Swaps in a minibinder against a Lactobacillus DUF5067 protein

Target, a DUF5067 domain-containing protein from Lactobacillus (possibly one domain of it): MKKRHLAGTAGLLLLALWTTACSTSSNNATESRYSNSSSKKVKDAASGSNDKGFVGNRYTTNNGSISIDKITNVKVNDQYRNLKNFTMVILEGTFTNKSSKPVSPKEWALYNLEVNQVLSNSERELVPGSDEADNGTKWEELLRNGDSKVLPGKTIKFAIEYDLDYKTAKVTEDYSIQARNTEDNSPLGSPYKLKAGMDNFTYHDTSDEDASSN

Starting minibinder, 67 residues: MSRSRIPYDVVLEKMFRRILNELLRRGLIDEGDVDRLRRYFREYAERHPDLDPEEFMDRFADEYLRR

Modelled complex:
Amino acid sequence: MKKRHLAGTAGLLLLALWTTACSTSSNNATESRYSNSSSKKVKDAASGSNDKGFVGNRYTTNNGSISIDKITNVKVNDQYRNLKNFTMVILEGTFTNKSSKPVSPKEWALYNLEVNQVLSNSERELVPGSDEADNGTKWEELLRNGDSKVLPGKTIKFAIEYDLDYKTAKVTEDYSIQARNTEDNSPLGSPYKLKAGMDNFTYHDTSDEDASSN
Amino acid sequence: MSRSRIPYDVVLEKMFRRILNELLRRGLIDEGDVDRLRRYFREYAERHPDLDPEEFMDRFADEYLRR
Repeated sequence: MKKRHLAGTAGLLLLALWTTACSTSSNNATESRYSNSSSKKVKDAASGSNDKGFVGNRYTTNNGSISIDKITNVKVNDQYRNLKNFTMVILEGTFTNKSSKPVSPKEWALYNLEVNQVLSNSERELVPGSDEADNGTKWEELLRNGDSKVLPGKTIKFAIEYDLDYKTAKVTEDYSIQARNTEDNSPLGSPYKLKAGMDNFTYHDTSDEDASSN
Repeated sequence: MSRSRIPYDVVLEKMFRRILNELLRRGLIDEGDVDRLRRYFREYAERHPDLDPEEFMDRFADEYLRR
């Protein structure tokens, strides 16, 4: 049974080294990197210019690449737990592990990104979520992918659950994502800005409904 | 050791904010408790500098906020 949850090629031997058998593609058929020399100049202008941040919806480092697909405000309606003012924020994207070790999208994002709610005169970083949506919602598989260790060189679609900070009870449409240097937490480049959609999640216990029928 | 500790501390602060949000939302603490909880969290982190963040959170909850 446990072998099955590793169905994604769990054998380390299979992952580490079948490169010789699969290496039909290994050899760097080098594409000519023709020049974007003007953009390279911006990159060289200063190590502090931080043009290594987001370019469009994508942020790439030497150990990972992430594309942001969308962000959604999700109002949680909970008739059994009576939670108040609860909105979660679901970030969906695509992650490629460029490092030599397995790493999850959620883990990578914790170190590399700052995901912010945009307020009228400030920004407030979201809080890592409490995993309310990872079972029984339409995000279930993507959220499980977000927690899954992605093998070196592999790409996965994922989601990450966040919560609003308790001091910012008001739901807003505007979010920004700041790339951060993993050694000193300094900002890299301009943040990627996006608008959230809106959705709902209603929790209720169907076992009570069985008792009422019938 | 002291090298690279900045990114670890950033992640721990994010996880502290997760615990804080959860406790406030459930009414288990109020805002007057926040400074005391943060101080205890820092002291706990100093005693356990080598725990990964997930293990840290589990042990911190057991020691301070028993259920």

The site comprised a helical patch around target L110 and Y111, the stretch from E125 to G129, and loops at D163 to Y166 and T182 to N185. The binder met it mainly through the first of its three helices. All structures and outcomes here are computed predictions, plausible but untested by experiment. Every swap was in the binder, and each design was compared with the parent, the best design up to that point.

With R18Q/V34I, the modelled interface deteriorated sharply. Binder R18, in helix 1, had rested against target P128 and hydrogen bonded to the backbone of G129, while binder V34, in helix 2, only grazed target Y166. Glutamine is shorter than arginine and uncharged, so it may have failed to reach that backbone, but the variant could not be placed reliably enough to tell.

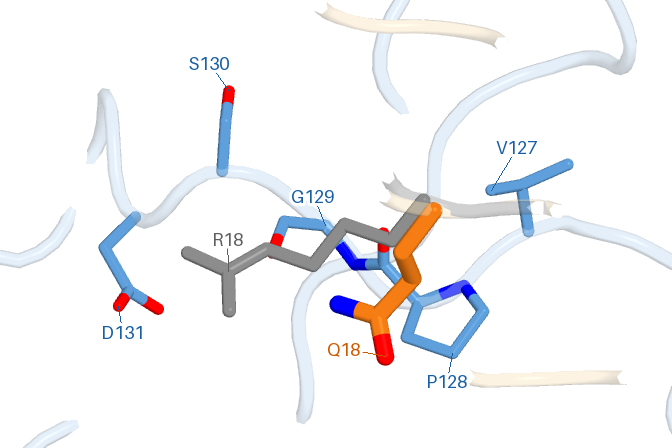
R18Q on the parent's pose near target P128 and G129, with the old side chain gray, the new one orange and target residues blue. The close-ups each come from a single predicted structure, whose polar contacts are dashed; some don't hold up in repeat predictions, and the text doesn't count them.

S4G/R18M ranked lower than the parent. Binder position 4, in the opening loop, had no stable contact as either residue. M18 lay against target V127 and P128, but methionine's side chain cannot donate a hydrogen bond, and the link to G129 disappeared. The binder shifted, with its V11 trading target L110 for W18. Nonpolar contact alone may have been an incomplete substitute for arginine.

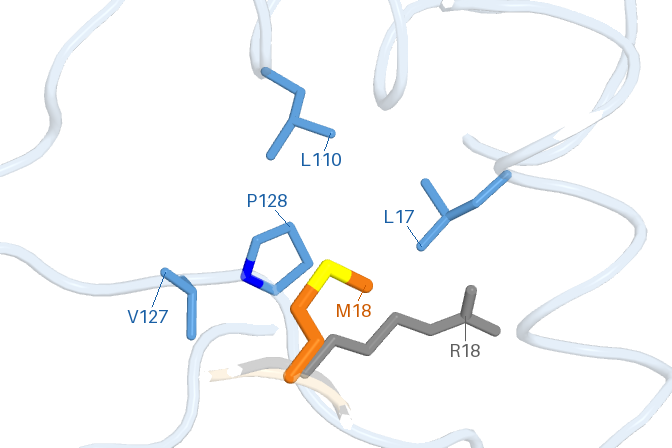
R18M in the new pose, with target L110, V127 and P128.

I6K/A61K was predicted to be severely damaging. Binder I6, early in helix 1, had leaned on target D184, and A61, in helix 3, had no lasting target contact. Lysine beside an aspartate might seem attractive, yet no dependable arrangement emerged, leaving the cause unresolved.

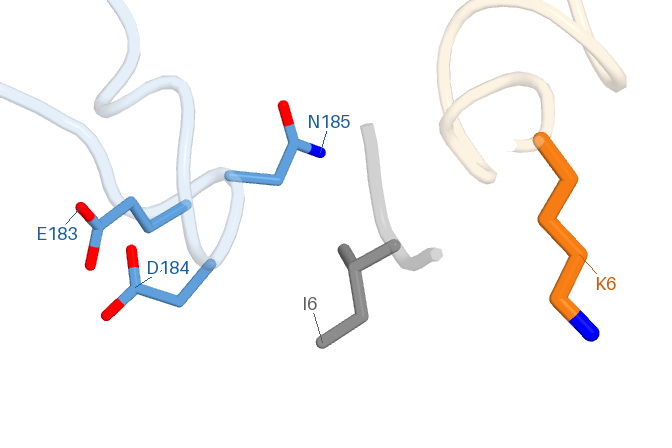
I6K on the parent's pose, beside target E183, D184 and N185.

R3A/K14R/R59V ranked much lower. Binder R3 in the opening loop and R59 in helix 3 had held no steady contacts. Binder K14, in the middle of helix 1, had hydrogen bonded to the backbones of target L110 and L113, formed a salt bridge with E125 and touched P128. Arginine keeps the charge but has a broader, flat tip. The variant's placement was too uncertain to show whether that mattered.

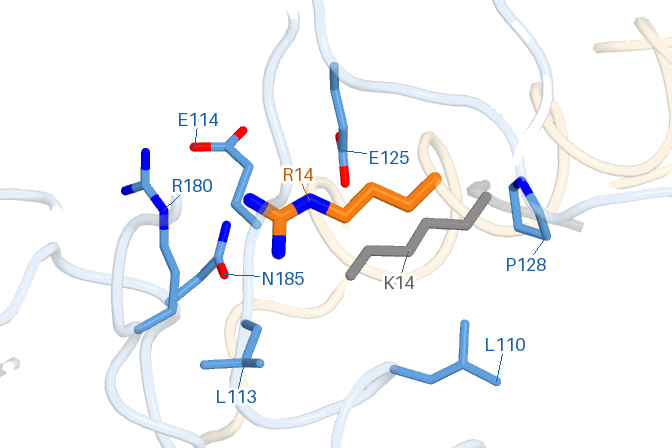
K14R on the parent's pose, among target L110, L113, E125 and P128.

The modelled interaction became far weaker with P7T/K14R/L28Y. Binder T7, in helix 1, kept proline's contact with target Y111 and added a hydrogen bond to the T182 backbone. Binder Y28, in a loop, merely brushed target R4. Binder R14 retained the bonds to target L110 and E125 but not L113. As the complex shifted, binder S4 reached target E183, while binder N21 lost target V127 and L164. These losses along helix 1 may have outweighed the gains.

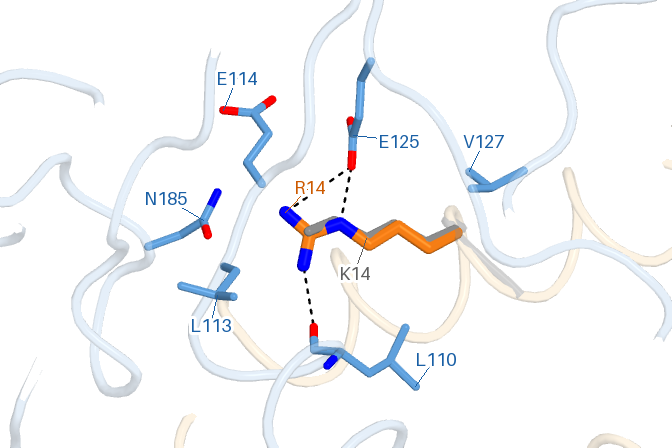
K14R in the new pose, with target L110, L113, E125 and V127.

S4G/K14R/D30E also fell far below the parent. Binder S4 and D30 were loop residues without regular target partners, so K14R was the only swap at an established contact. That cast suspicion on arginine, although glycine can also loosen a backbone, and the model offered no trustworthy complex to separate these ideas.

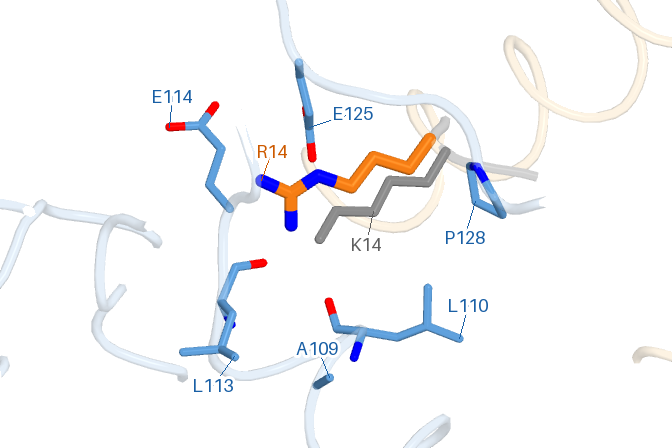
K14R on the parent's pose, near target L110, L113 and E125.

P7T/L28Y/E54F improved the modelled interface and became the parent. Binder T7 touched target Y111 and T182 and hydrogen bonded to the T182 backbone, which proline, lacking a donor, could not do. Binder S4 gained a bond to the target E183 backbone, and binder Y28 just skimmed target T9. In helix 3, binder E54 had made no steady contact, whereas F54 settled against target K106, E107 and L110. A ring plausibly suited the leucine and the nonpolar stems of its charged neighbours. The earlier P7T/L28Y design differed both in having R14 and in lacking F54, so neither position could take sole credit.

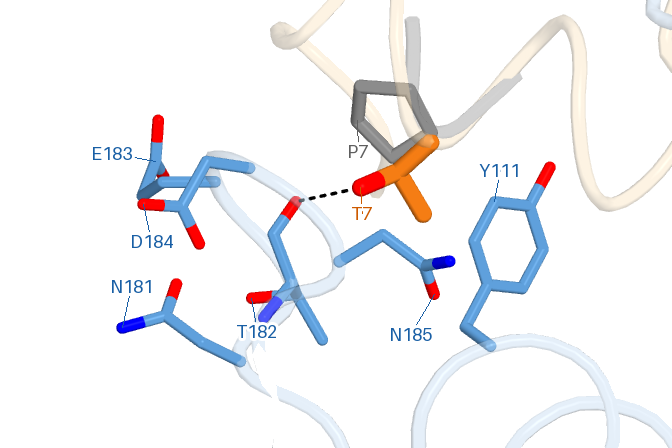
P7T in the new pose, with target Y111, T182 and E183.

R17F/R18L/F41M was predicted to do heavy damage, and the binder no longer had a well-defined position. Binder R17, in helix 1, had formed salt bridges with target E125 and D165, bonded to the E125 backbone and touched V127. Phenylalanine cannot pair with those acids, nor can leucine replace R18's bond to target G129, so lost polar contacts were a likely cause. Binder F41, in helix 2, had been outside the interface.

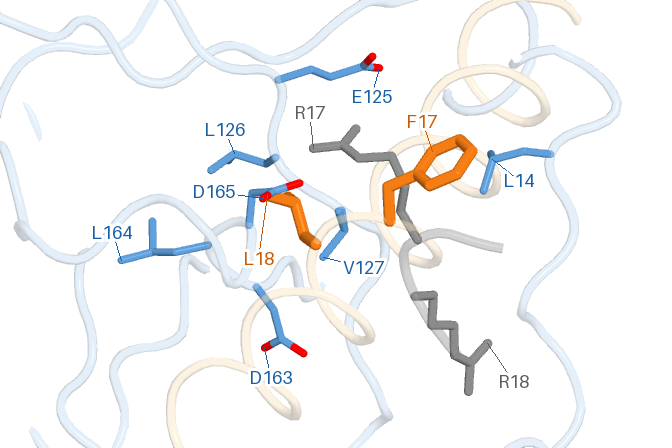
R17F and R18L on the parent's pose, with target E125, V127 and D165.

With L12F/L24T/A61W, the design ranked far lower. Binder position 12, in helix 1, engaged the target as neither residue. Binder T24 still met target Y166, though threonine offers a ring less nonpolar surface than leucine and is less suited to a helix. Binder W61 picked up target L6. The binder sat differently overall, and these contacts did not single out a cause.

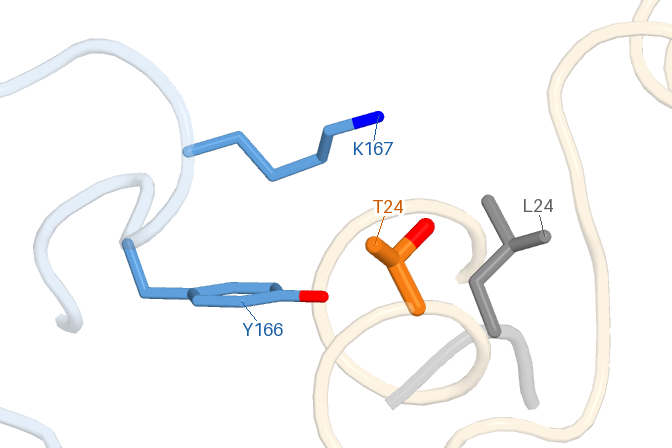
L24T beside target Y166 and K167.

The modelled interface deteriorated greatly with R3L/V11F/M57I. Binder V11, in helix 1, had nestled against target L110 and Y111, where phenylalanine may have been too bulky. Binder R3 had only glanced off target E183, and M57, in helix 3, had no consistent partner. Without a credible placement, crowding remained a guess.

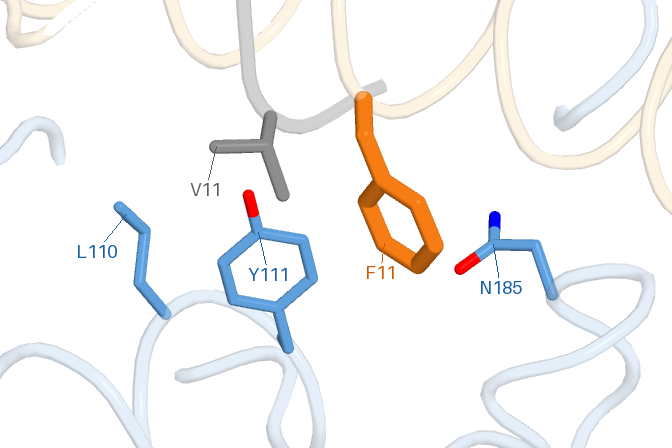
V11F on the parent's pose, against target L110, Y111 and N185.

K14R/L23F/M57V was predicted to be tolerated, ranking about level with the parent, which was retained. Binder R14 again kept its bonds to target L110 and E125 and lost the one to L113, but it also contacted V127 and G11, the latter through a backbone hydrogen bond. Binder F23, in helix 1, and V57 lightly touched target L6, while binder N21 lost target V127. Arginine could therefore be accommodated at 14, perhaps because the new contacts offset the losses.

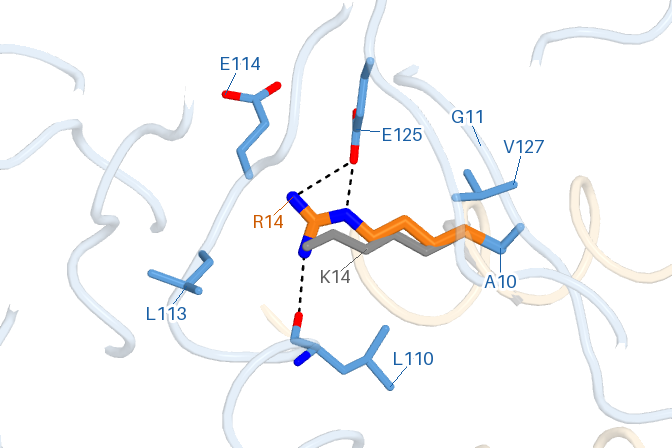
K14R with target G11, L110, L113, E125 and V127.

R18N/L23W/F41L made the modelled interaction much weaker. Binder N18 stayed against target P128 and G129 without the hydrogen bond, perhaps because asparagine was too short. Binder positions 23 and 41 had no stable target contact before or after. In the shifted complex, binder E31 reached target K167, but binder R17 lost its salt bridge to target D165 and binder L20 left target Y166.

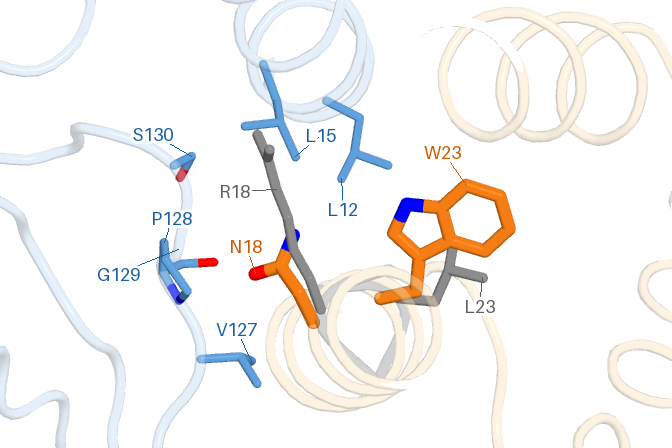
R18N and L23W in the new pose, with target L12, L15, P128 and G129.

S4H/F60Y dropped well down the ranking, with a large loss against the parent. Binder S4 had been hydrogen bonded to the backbone of target E183, which H4 scarcely reached. Binder position 60, in helix 3, stayed clear of the target either way. The binding arrangement changed, possibly because histidine's ring could not follow the loop as closely as serine.

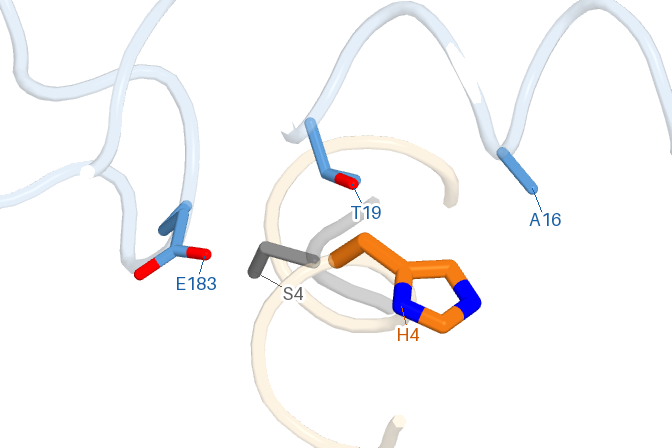
S4H in the new pose, with target A16, T19 and E183.

R25D/D62M was predicted to be strongly damaging. Binder R25, late in helix 1, had lain against target F86. In an altered orientation, the backbone of binder D25 bonded to target K167 instead, and binder position 62, in helix 3, remained unengaged. A short acid probably suited neither the aromatic contact nor a region containing target D163.

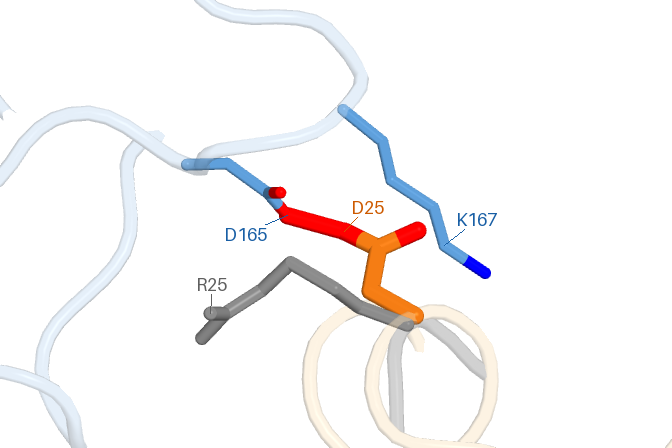
R25D in the new pose, near target D165 and K167.

R38K/Y64K ranked far below the parent. Binder position 38, in helix 2, had no persistent contact as either residue, and K64, in helix 3, gave up tyrosine's faint touch on target T9 and A10. The binder moved, so that its K14, L20 and N21 lost target P128, Y166 and V127 respectively, and its E22 approached the like-charged target D163. The swaps' own contacts did not explain so large an effect.

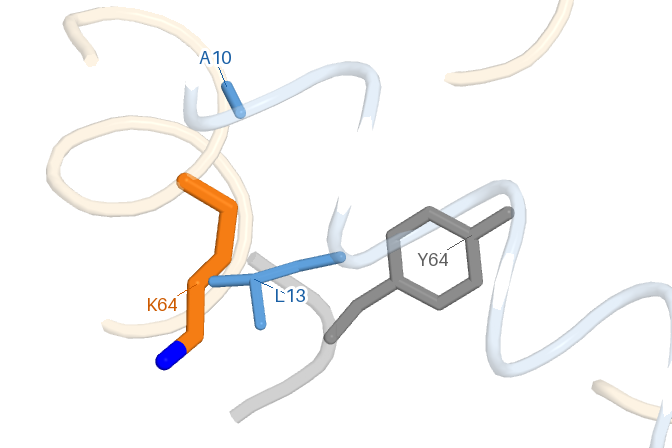
Y64K in the new pose, with target A10 and L13.

R3A/L37M was predicted to be advantageous and became the parent. Where binder R3 had hardly met target E183, A3 rested on target Y111 in a shifted complex. Its methyl group may have let the opening loop lie closer to that ring. Binder position 37, in helix 2, had no steady target contact before or after, but an indirect contribution could not be excluded.

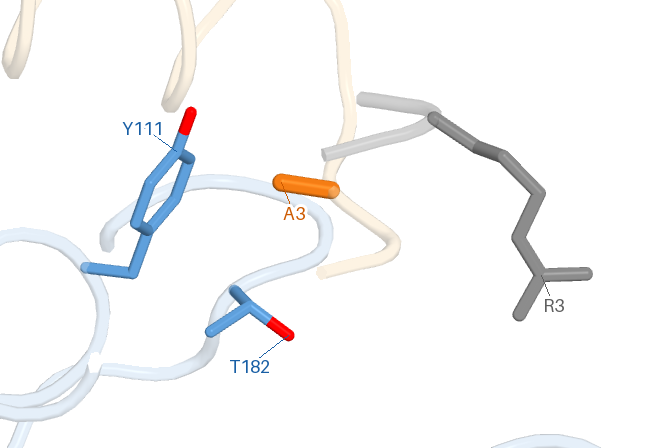
R3A in the new pose, with target Y111 and T182.

That design was the best overall, carrying R3A/P7T/L28Y/L37M/E54F. It ranked far higher than the start, and its interface was predicted with confidence.

Its sequence: MSASRITYDVVLEKMFRRILNELLRRGYIDEGDVDRMRRYFREYAERHPDLDPFEFMDRFADEYLRR

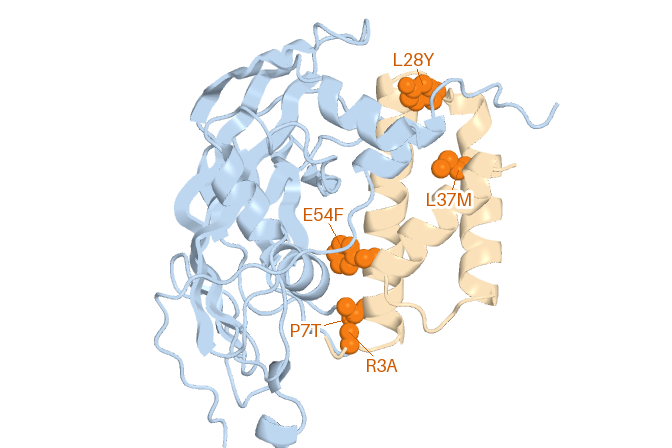
The whole final complex, with the target pale blue, the binder pale orange and side chains that differ from the start as orange spheres.

The predictions favored a binder whose first helix presented long, positive side chains to the target's acids and exposed backbone: K14 to target L110, L113 and E125, R17 to target E125 and D165, and R18 to target G129. Binder N21 added backbone bonds to target L164 and Y166, and binder R25 lay on target F86, pairing with E132 in the best design. Nonpolar contact came from binder L20 and L24 against target Y166, and from binder A3, V11 and F54 around target L110 and Y111. Small polar residues, binder S4 and T7, suited the backbone of target T182 and E183.

Because swaps always came in groups, the cautions are inferences. The predictions favored keeping arginine at binder positions 17, 18 and 25, and avoiding bulk at 4 and 11, lysine at 6 and threonine at 24. Arginine at 14 was tolerated at best. Even positions with little target contact deserved care, since changing them could accompany the loss of contacts along helix 1.